# Shaping a minibinder against a PIN family toxin

A tryptophan in a loop, with an arginine just before it, is the landmark of this site, which otherwise lies mostly on helices. The target is a putative toxin-antitoxin system toxin component of the PIN family, from Pseudomonadota. The binder has 68 residues and meets it with two helices.

Target sequence: MRVVLDTNVVVSGLMLPASRPGRILAAWEAGLFLLVTSDDLLAELADVLDQPKIRRRVRWSKDSIDDYVSTMRAFSHVVNARQYRRPIVRDINDDIVLATMVAGRADWLVTGDKDFLVLAEGYPILSPAAFWLRHGW

Starting binder: MSEEEKEVYKEKREAFKEFRELLKKRDALESGNGGDNDDDDDELEKANKRFLRKLRIIGRKFKKLKEQ

Modelled complex:
């Protein structure tokens, strides 16, 4: 099963390990699904983890952030999403997550973002709660 | 999946179990009156660096197997 996790799902999972995002991230760590990502999406993750409010909660140095992201890259299906970019949503960063989903032929995109969830009729997009209910490891 | 790939995935899984214990320690320190003990913060940082270095090594092994 091929899954894209939006950046906020990964970040929330690191901040709140017992949450639904945290359990989904733990399922990836256990090898229960193949993470689909892109270098653009991984760069976004690194940038968000470096924000002061996130760093205070996750407690990682910049070197540790880079090591985590590099390891995630190594154990993921990394795709070039740039040819699939379309202005479907207002935020260009949101276009990268959809493009990654399409380019990687992901079975699911997991996100809590309402701007993505309103697209669920045309795209395989689930909230963390809906994804966990469906697959519940 | 090759036996070598299965072993690297097992190494990843075991390393992330250690990570989950580090997250529990972090959360316990945050709930204990602000957790401003410099020795505890230093030990958590060292443990995080050791874990992430282990993951980097495992990731390099996996990349080499995929390039074969």
């Amino acid at each position: 099963m091929r899954v894209v996790l939006d950046t906020n799902v990964v970040v929330s999972g690191l901040m709140l390990p017992a949450s639904r995002p945290g359990r989904i991230l733990a399922a990836w760590e256990a090898g229960l699904f193949l993470l689909v990502t892109s270098d653009d999406l991984l760069a976004e993750l690194a940038d968000v983890l470096d924000q002061p409010k996130i760093r205070r909660r996750v407690r990682w140095s910049k070197d540790s952030i880079d090591d985590y992201v590099s390891t995630m890259r190594a154990f993921s299906h990394v795709v070039n999403a740039r040819q699939y970019r379309r202005p479907i949503v207002r935020d260009i960063n949101d276009d990268i997550v959809l493009a990654t989903m399409v380019a990687g032929r992901a079975d699911w995109l997991v996100t809590g973002d309402k701007d993505f969830l309103v697209l669920a009729e045309g795209y395989p997009i689930l909230s963390p709660a809906a994804f966990w209910l469906r697959h519940g490891w | 999946m090759s036996e070598e790939e299965k072993e690297v995935y097992k190494e990843k899984r075991e390393a992330f179990k250690e990570f989950r214990e580090l997250l529990k320690k972090r959360d316990a320190l945050e709930s204990g009156n602000g957790g401003d003990n410099d020795d505890d913060d230093d030990e958590l940082e060292k443990a995080n660096k050791r874990f992430l270095r282990k993951l980097r090594i495992i990731g390099r092994k996996f990349k080499k197997l995929k390039e074969q």

However believable they look, all the structures and binding effects here are computed, not measured. Each trial makes one swap in the parent, the best design up to that point, and is compared with it.

## 1. F19Y

How does F19Y stack up against the parent on predicted binding?

It comes out ahead and becomes the parent. On the binder's first helix, F19 lies against target L14 and W60. Tyrosine gives up L14 but stays against W60 and hydrogen-bonds to it, while binder N48 gains a hydrogen bond to the target's R59 backbone. The added hydroxyl probably suits a tryptophan neighbor, which offers both a greasy ring and a polar NH.

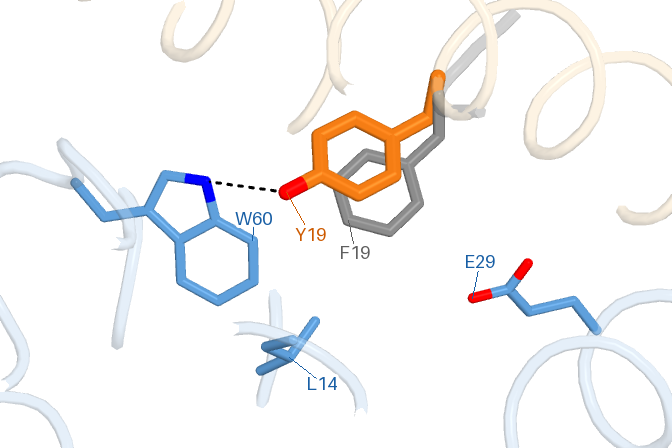
F19Y is shown with target L14, E29 and W60, with the old side chain gray, the new one orange and target residues blue. These views use one predicted model apiece and draw its polar contacts as dashes; the text counts only contacts that most of the models share.

## 2. K12A

Is the K12A variant expected to bind more or less avidly than the parent?

Less avidly, so lysine stays. From the first helix, K12 hydrogen-bonds to the backbone of target W28 and E29 and rests against W28 and F75. Alanine keeps only F75, and binder V8 and I58 lose touch with that ring. Lysine likely earns its place by reaching backbone oxygens with its amine while its long stem covers aromatic surface.

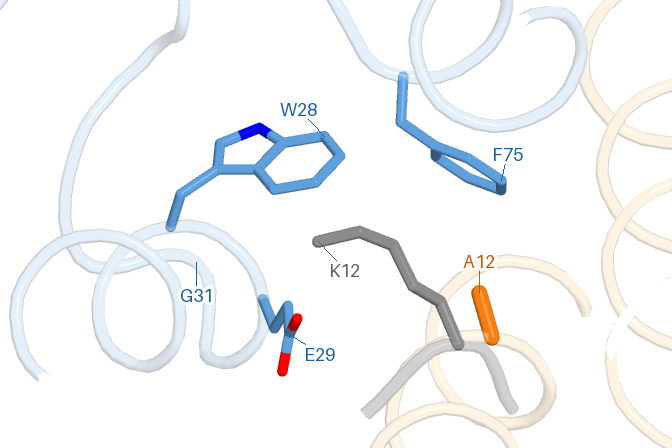
K12A is shown with target W28, E29, G31 and F75.

## 3. N48T

Is predicted binding gained or reduced with N48T?

Neither, and the parent stands. On the second helix, N48 hydrogen-bonds to the target's R59 backbone and leans on W60. The shorter threonine loses the bond and only grazes W60, and the salt bridge from binder D27 to target R57 also goes. The contacts do not explain why these losses cost so little.

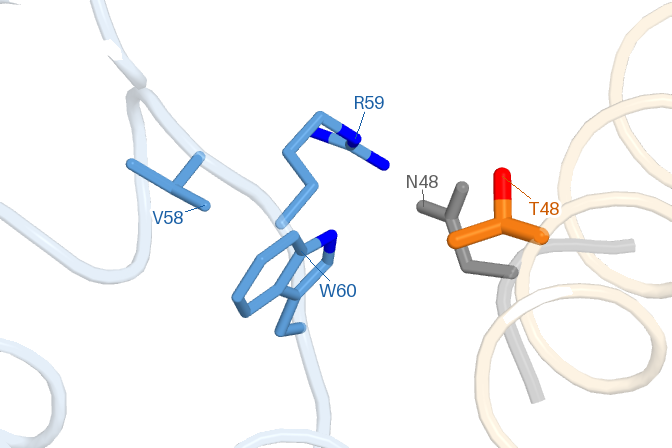
N48T is shown with target V58, R59 and W60.

## 4. D41E

Do the predictions class D41E as affinity-enhancing, affinity-reducing or neutral?

Neutral, so it is not kept. D41, on the second helix, forms a salt bridge with target R59, and glutamate does the same. A flexible arginine in a loop can presumably meet an acid of either length from this position.

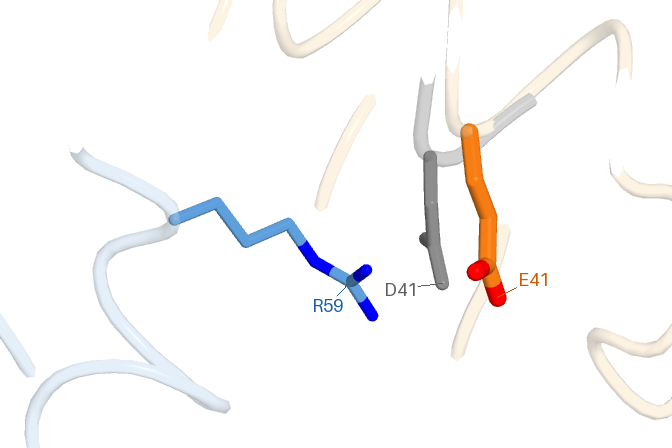
D41E is shown with target R59.

## 5. I58V

Does modelled binding drop with I58V?

Yes, it drops, and isoleucine stays. Both residues touch target F75 from the second helix, but the effects of the swap spread. Binder Y19 loses its hydrogen bond to target W60, binder N48 leaves W60, and binder L55 replaces L52 against target Y68. Removing one carbon may let the binder settle differently, at the expense of its hold on the tryptophan.

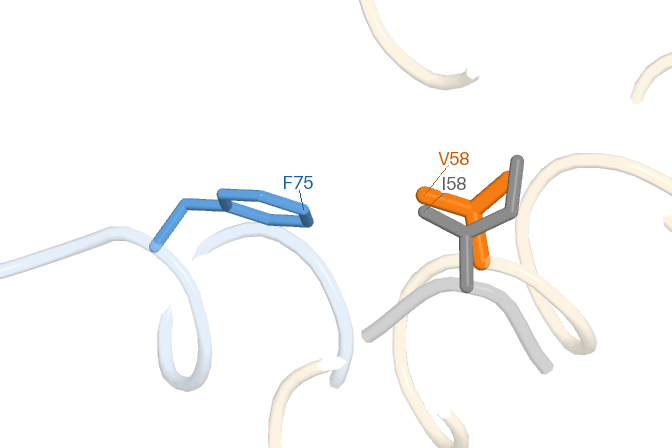
I58V is shown with target F75.

## 6. Y9W

Would Y9W strengthen the binder's predicted grip?

No, it stays roughly where it was, and tyrosine remains. Y9, early in the first helix, lies against target F75. Tryptophan makes the same contact and adds no other, which suggests that the smaller ring already covers what is within reach.

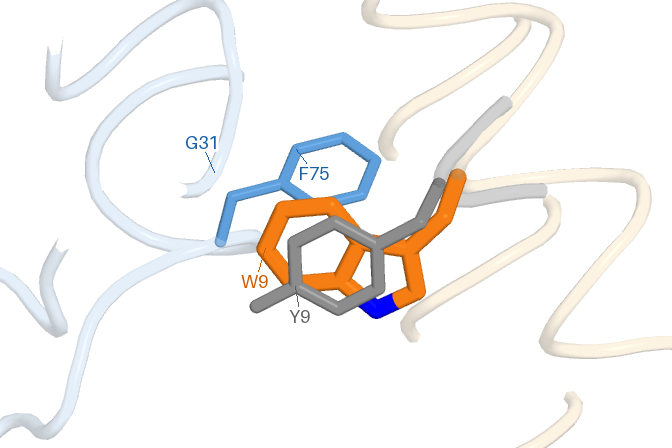
Y9W is shown with target G31 and F75.

## 7. D27N

Where does D27N place against the parent in computed binding?

Far behind, and it is dropped. D27, on the first helix, forms a salt bridge with target R57. Asparagine has a similar shape but no charge, and merely brushes target M15 and P17. Binder L44 also leaves target R59, and binder R56 loses a backbone hydrogen bond with T71. The missing negative charge is the likely cause, whether it acts through that salt bridge or more broadly.

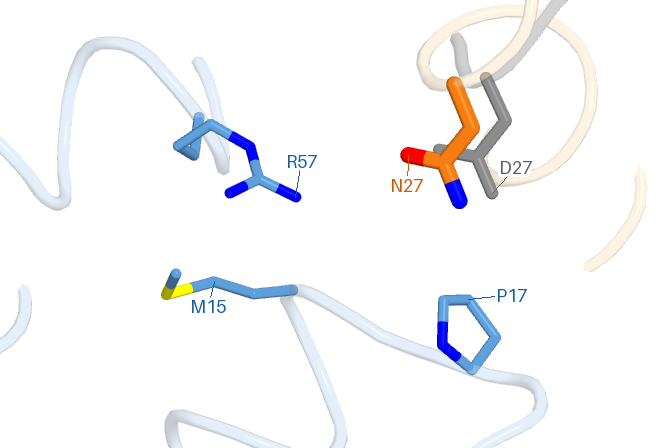
D27N is shown with target M15, P17 and R57.

## 8. E30M

Should we expect more or less avid binding from E30M?

More avid, and this variant becomes the parent. E30, on the first helix, lies along target R57 and forms a salt bridge with it. Methionine keeps the side-by-side contact without the charge, and binder D27 loses its bridge to R57 too.

Elsewhere, binder R26 is no longer close to the like charge of R57 and meets target R59. Binder R53 pairs with target D67, and binder R56 hydrogen-bonds to S70. Arginine's hydrocarbon stem may welcome a nonpolar partner, though these other shifts could also account for the gain.

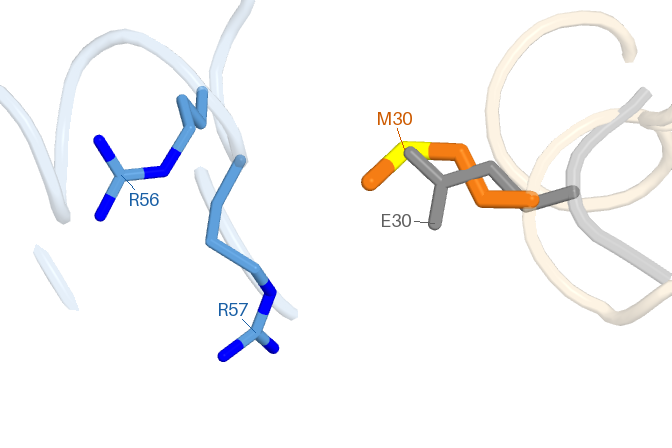
E30M is shown with target R56 and R57.

## 9. L23Y

Does L23Y bring a predicted gain or loss in binding?

A large loss, so leucine stays. L23, on the first helix, sits against target P17, a natural pairing of nonpolar side chains. The tyrosine variant cannot be placed reliably on the target, so there are no new contacts to read. A bulky, rigid ring with a polar tip may not fit here.

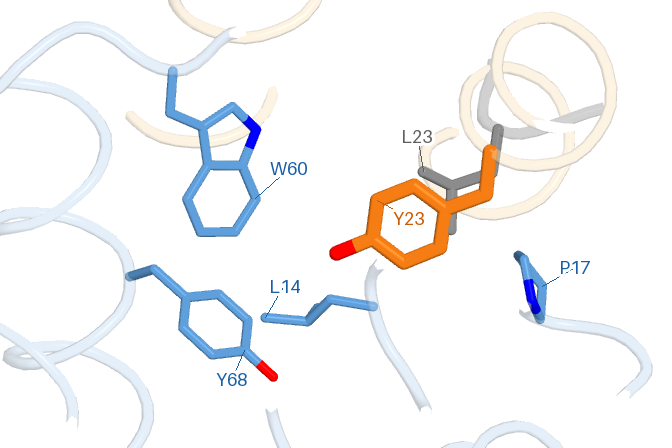
L23Y is shown with target L14, P17, W60 and Y68.

## 10. L55H

Is L55H predicted to enhance affinity, reduce it or leave it alone?

It reduces it sharply and is discarded. On the second helix, L55 nestles against target T71, with a backbone hydrogen bond between them. Histidine leaves the model with no trustworthy binding arrangement. Its polar ring is probably a poor substitute for leucine where the two helices meet.

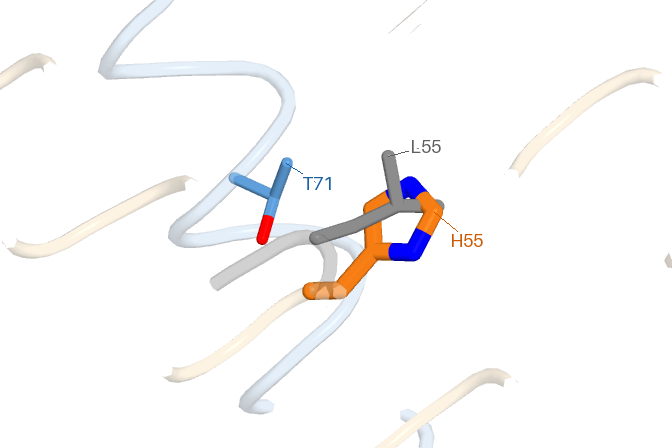
L55H is shown with target T71.

## 11. R13Q

Does binding fall in the model with R13Q?

No, it holds steady, and the parent is unchanged. R13, on the first helix, touches target A30. Glutamine keeps that contact and adds a hydrogen bond to the A30 backbone, but binder K12 lets go of target W28 and binder V8 leaves F75. Gains and losses may cancel, and a positive charge seems dispensable at this position.

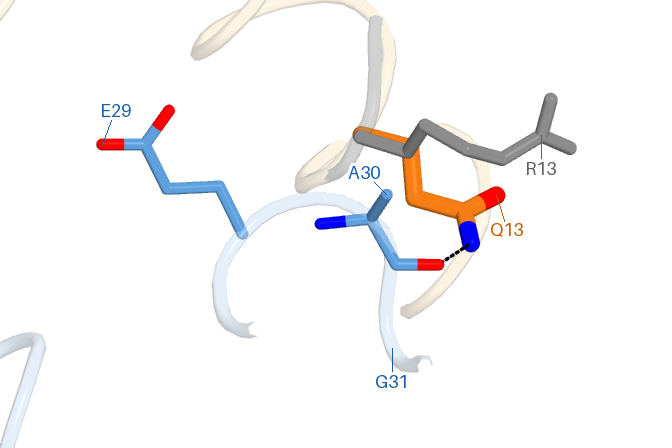
R13Q is shown with target E29, A30 and G31.

## 12. D27S

Would D27S be expected to tighten the grip?

No, it weakens it greatly, so aspartate stays. In the current parent, D27 only skims target M15 and P17, and serine has no consistent partner at all. Binder K12 loses its packing against target E29, Y19 its packing against W60, and R20 its hydrogen bond to the P17 backbone.

The direct contacts of D27 do not explain so large a fall. Serine and asparagine both remove a charge, so the acid may help by offsetting nearby arginines or by steadying the binder's helix.

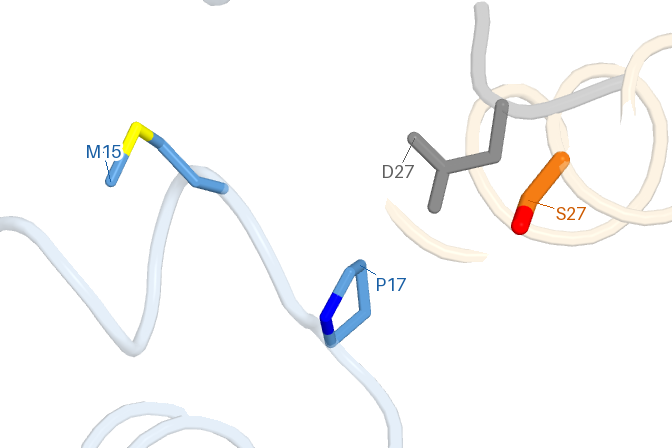
D27S is shown with target M15 and P17.

## 13. L55Q

How does L55Q compare with the parent on modelled binding?

It trails far behind and is set aside. Leucine's fit against target T71 gives way to a complex too uncertain to interpret. Glutamine is flexible and has no ring, yet fares as histidine does, which points to polarity or the loss of leucine's shape as the shared problem.

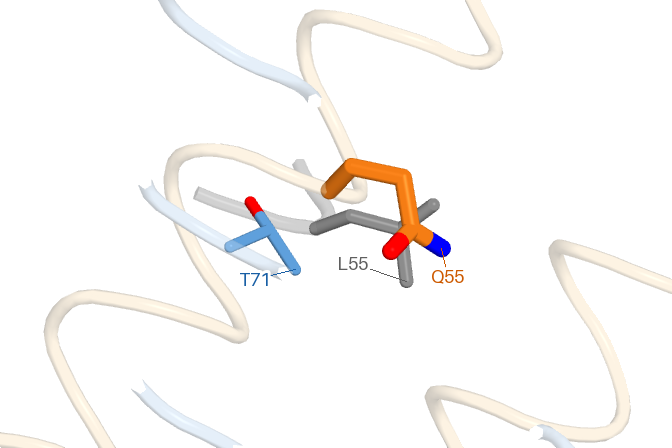
L55Q is shown with target T71.

## 14. E45D

Is the E45D variant predicted to hold the target more or less avidly?

More avidly, and it becomes the parent. On the second helix, E45 makes only glancing contact with target R59 and S61, whereas aspartate forms a salt bridge with R59. Binder M30 also reaches R59 and binder L52 meets target D67, while the R53 and R56 bonds gained with E30M disappear. Since the charge is unchanged, the shorter side chain probably positions it better.

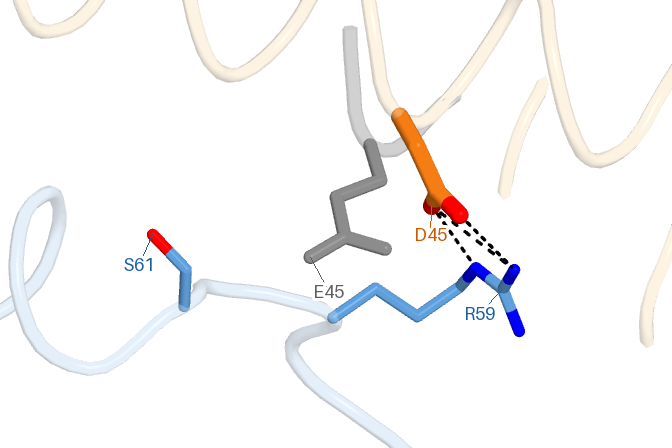
E45D is shown with target R59 and S61.

## 15. R20K

Is computed binding gained or reduced with R20K?

Reduced by a wide margin, so arginine stays. From the first helix, R20 hydrogen-bonds to the backbone of target P17 and G22, lies against A26 and forms a salt bridge with E29. With lysine, no dependable placement emerges. Lysine preserves the charge, but its single amine likely cannot span the partners served by arginine's broad guanidinium group.

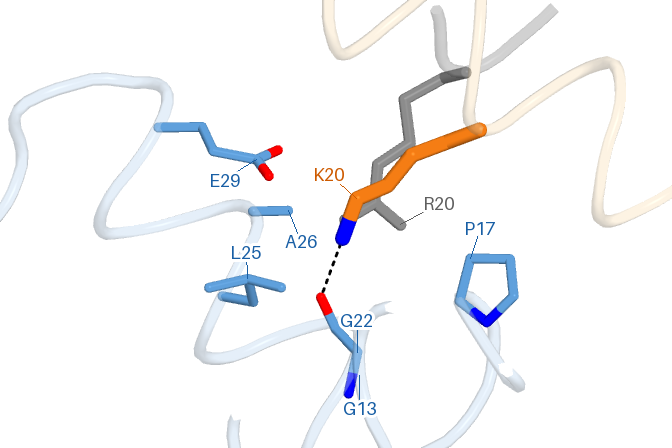
R20K is shown with target G13, P17, G22, L25, A26 and E29.

## 16. F62M

Does F62M count as enhancing, reducing or neutral for predicted affinity?

Enhancing, and it is carried forward. Late in the second helix, F62 touches target F75. Methionine touches both F75 and A74, and binder R26 now lies against target R57. A flexible nonpolar chain may follow this surface more closely than a stiff ring does.

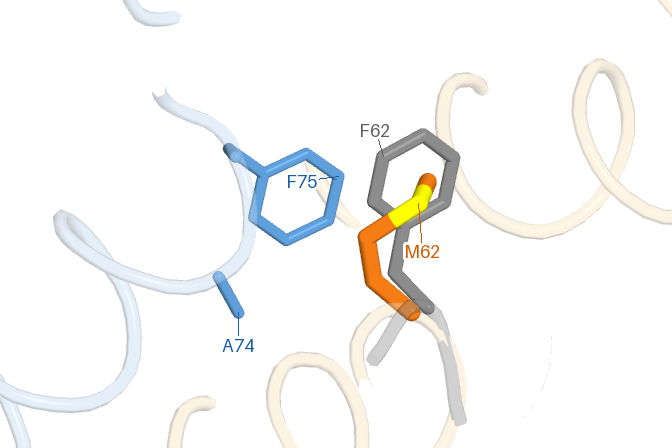
F62M is shown with target A74 and F75.

## 17. G59A

Does G59A make predicted binding drop?

No, it holds level, and the swap is not adopted. G59, on the second helix, is only loosely in touch with target T71, A74 and F75. Alanine sets a methyl group against T71. There appears to be room for it, but neither this contact nor alanine's liking for helices yields a clear benefit.

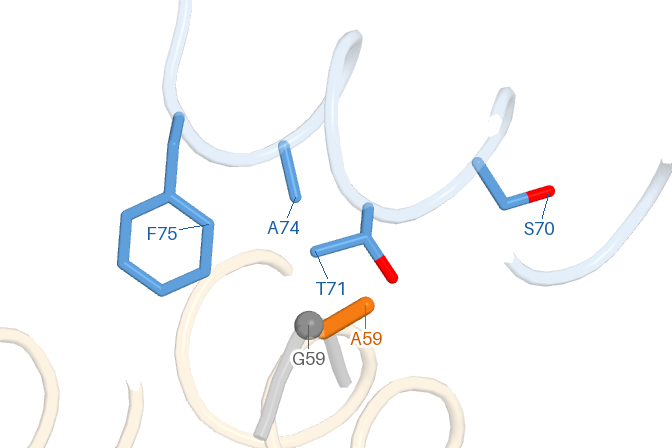
G59A is shown with target S70, T71, A74 and F75.

## 18. L23M

Would L23M strengthen the modelled hold on the target?

No, it stays about the same, and leucine is retained. Methionine rests against target P17 as leucine does, though binder R26 loses its packing and backbone hydrogen bond with target R57. Taken with L23Y, this suggests that the position accepts a pliable nonpolar chain more readily than a large ring.

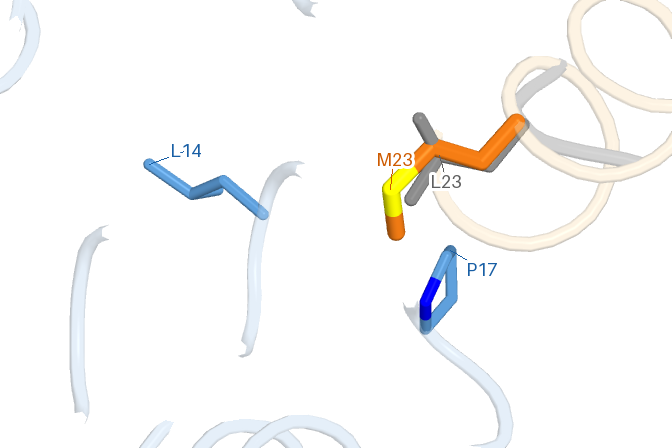
L23M is shown with target L14 and P17.

## What does this target want from a binder?

The best design overall carries F19Y+E30M+E45D+F62M. Its predicted binding is far better than that of the start, and its interface is modelled with confidence.

Final binder: MSEEEKEVYKEKREAFKEYRELLKKRDALMSGNGGDNDDDDDELDKANKRFLRKLRIIGRKMKKLKEQ

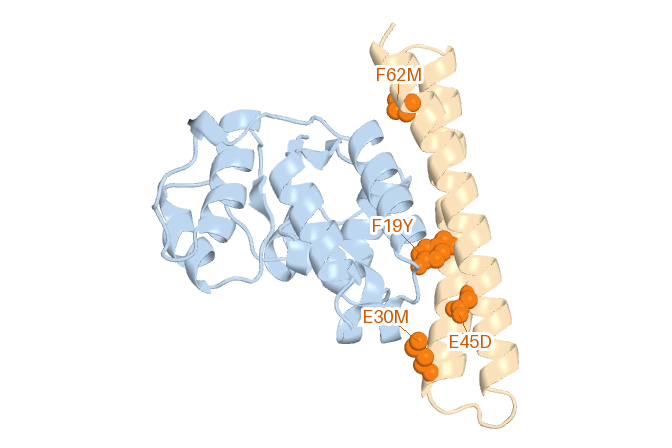
The whole final complex is shown with the target pale blue, the binder pale orange and the side chains that differ from the start as orange spheres.

Around the target's R57, R59 and W60, the predictions favor a binder with a hydrogen-bonding tyrosine at 19, methionine at 30 and a short acid at 45. They also favor aspartate at 27, which pairs with R57 again in the final model. Toward the target's backbone near P17, G22, W28 and E29, they favor long basic side chains, arginine at 20 and lysine at 12.

The nonpolar contacts call for leucine or methionine at binder position 23 against target P17, leucine at 55 against Y68 and T71, isoleucine at 58 against F75, and methionine at 62 against A74 and F75. Binder positions 9, 13, 41, 48 and 59 tolerate the one alternative tried at each.

The predictions weigh most heavily against removing the charge at binder position 27, putting a polar residue at 55, placing tyrosine at 23 or using lysine at 20. They also disfavor trimming the side chains at 12 and 58.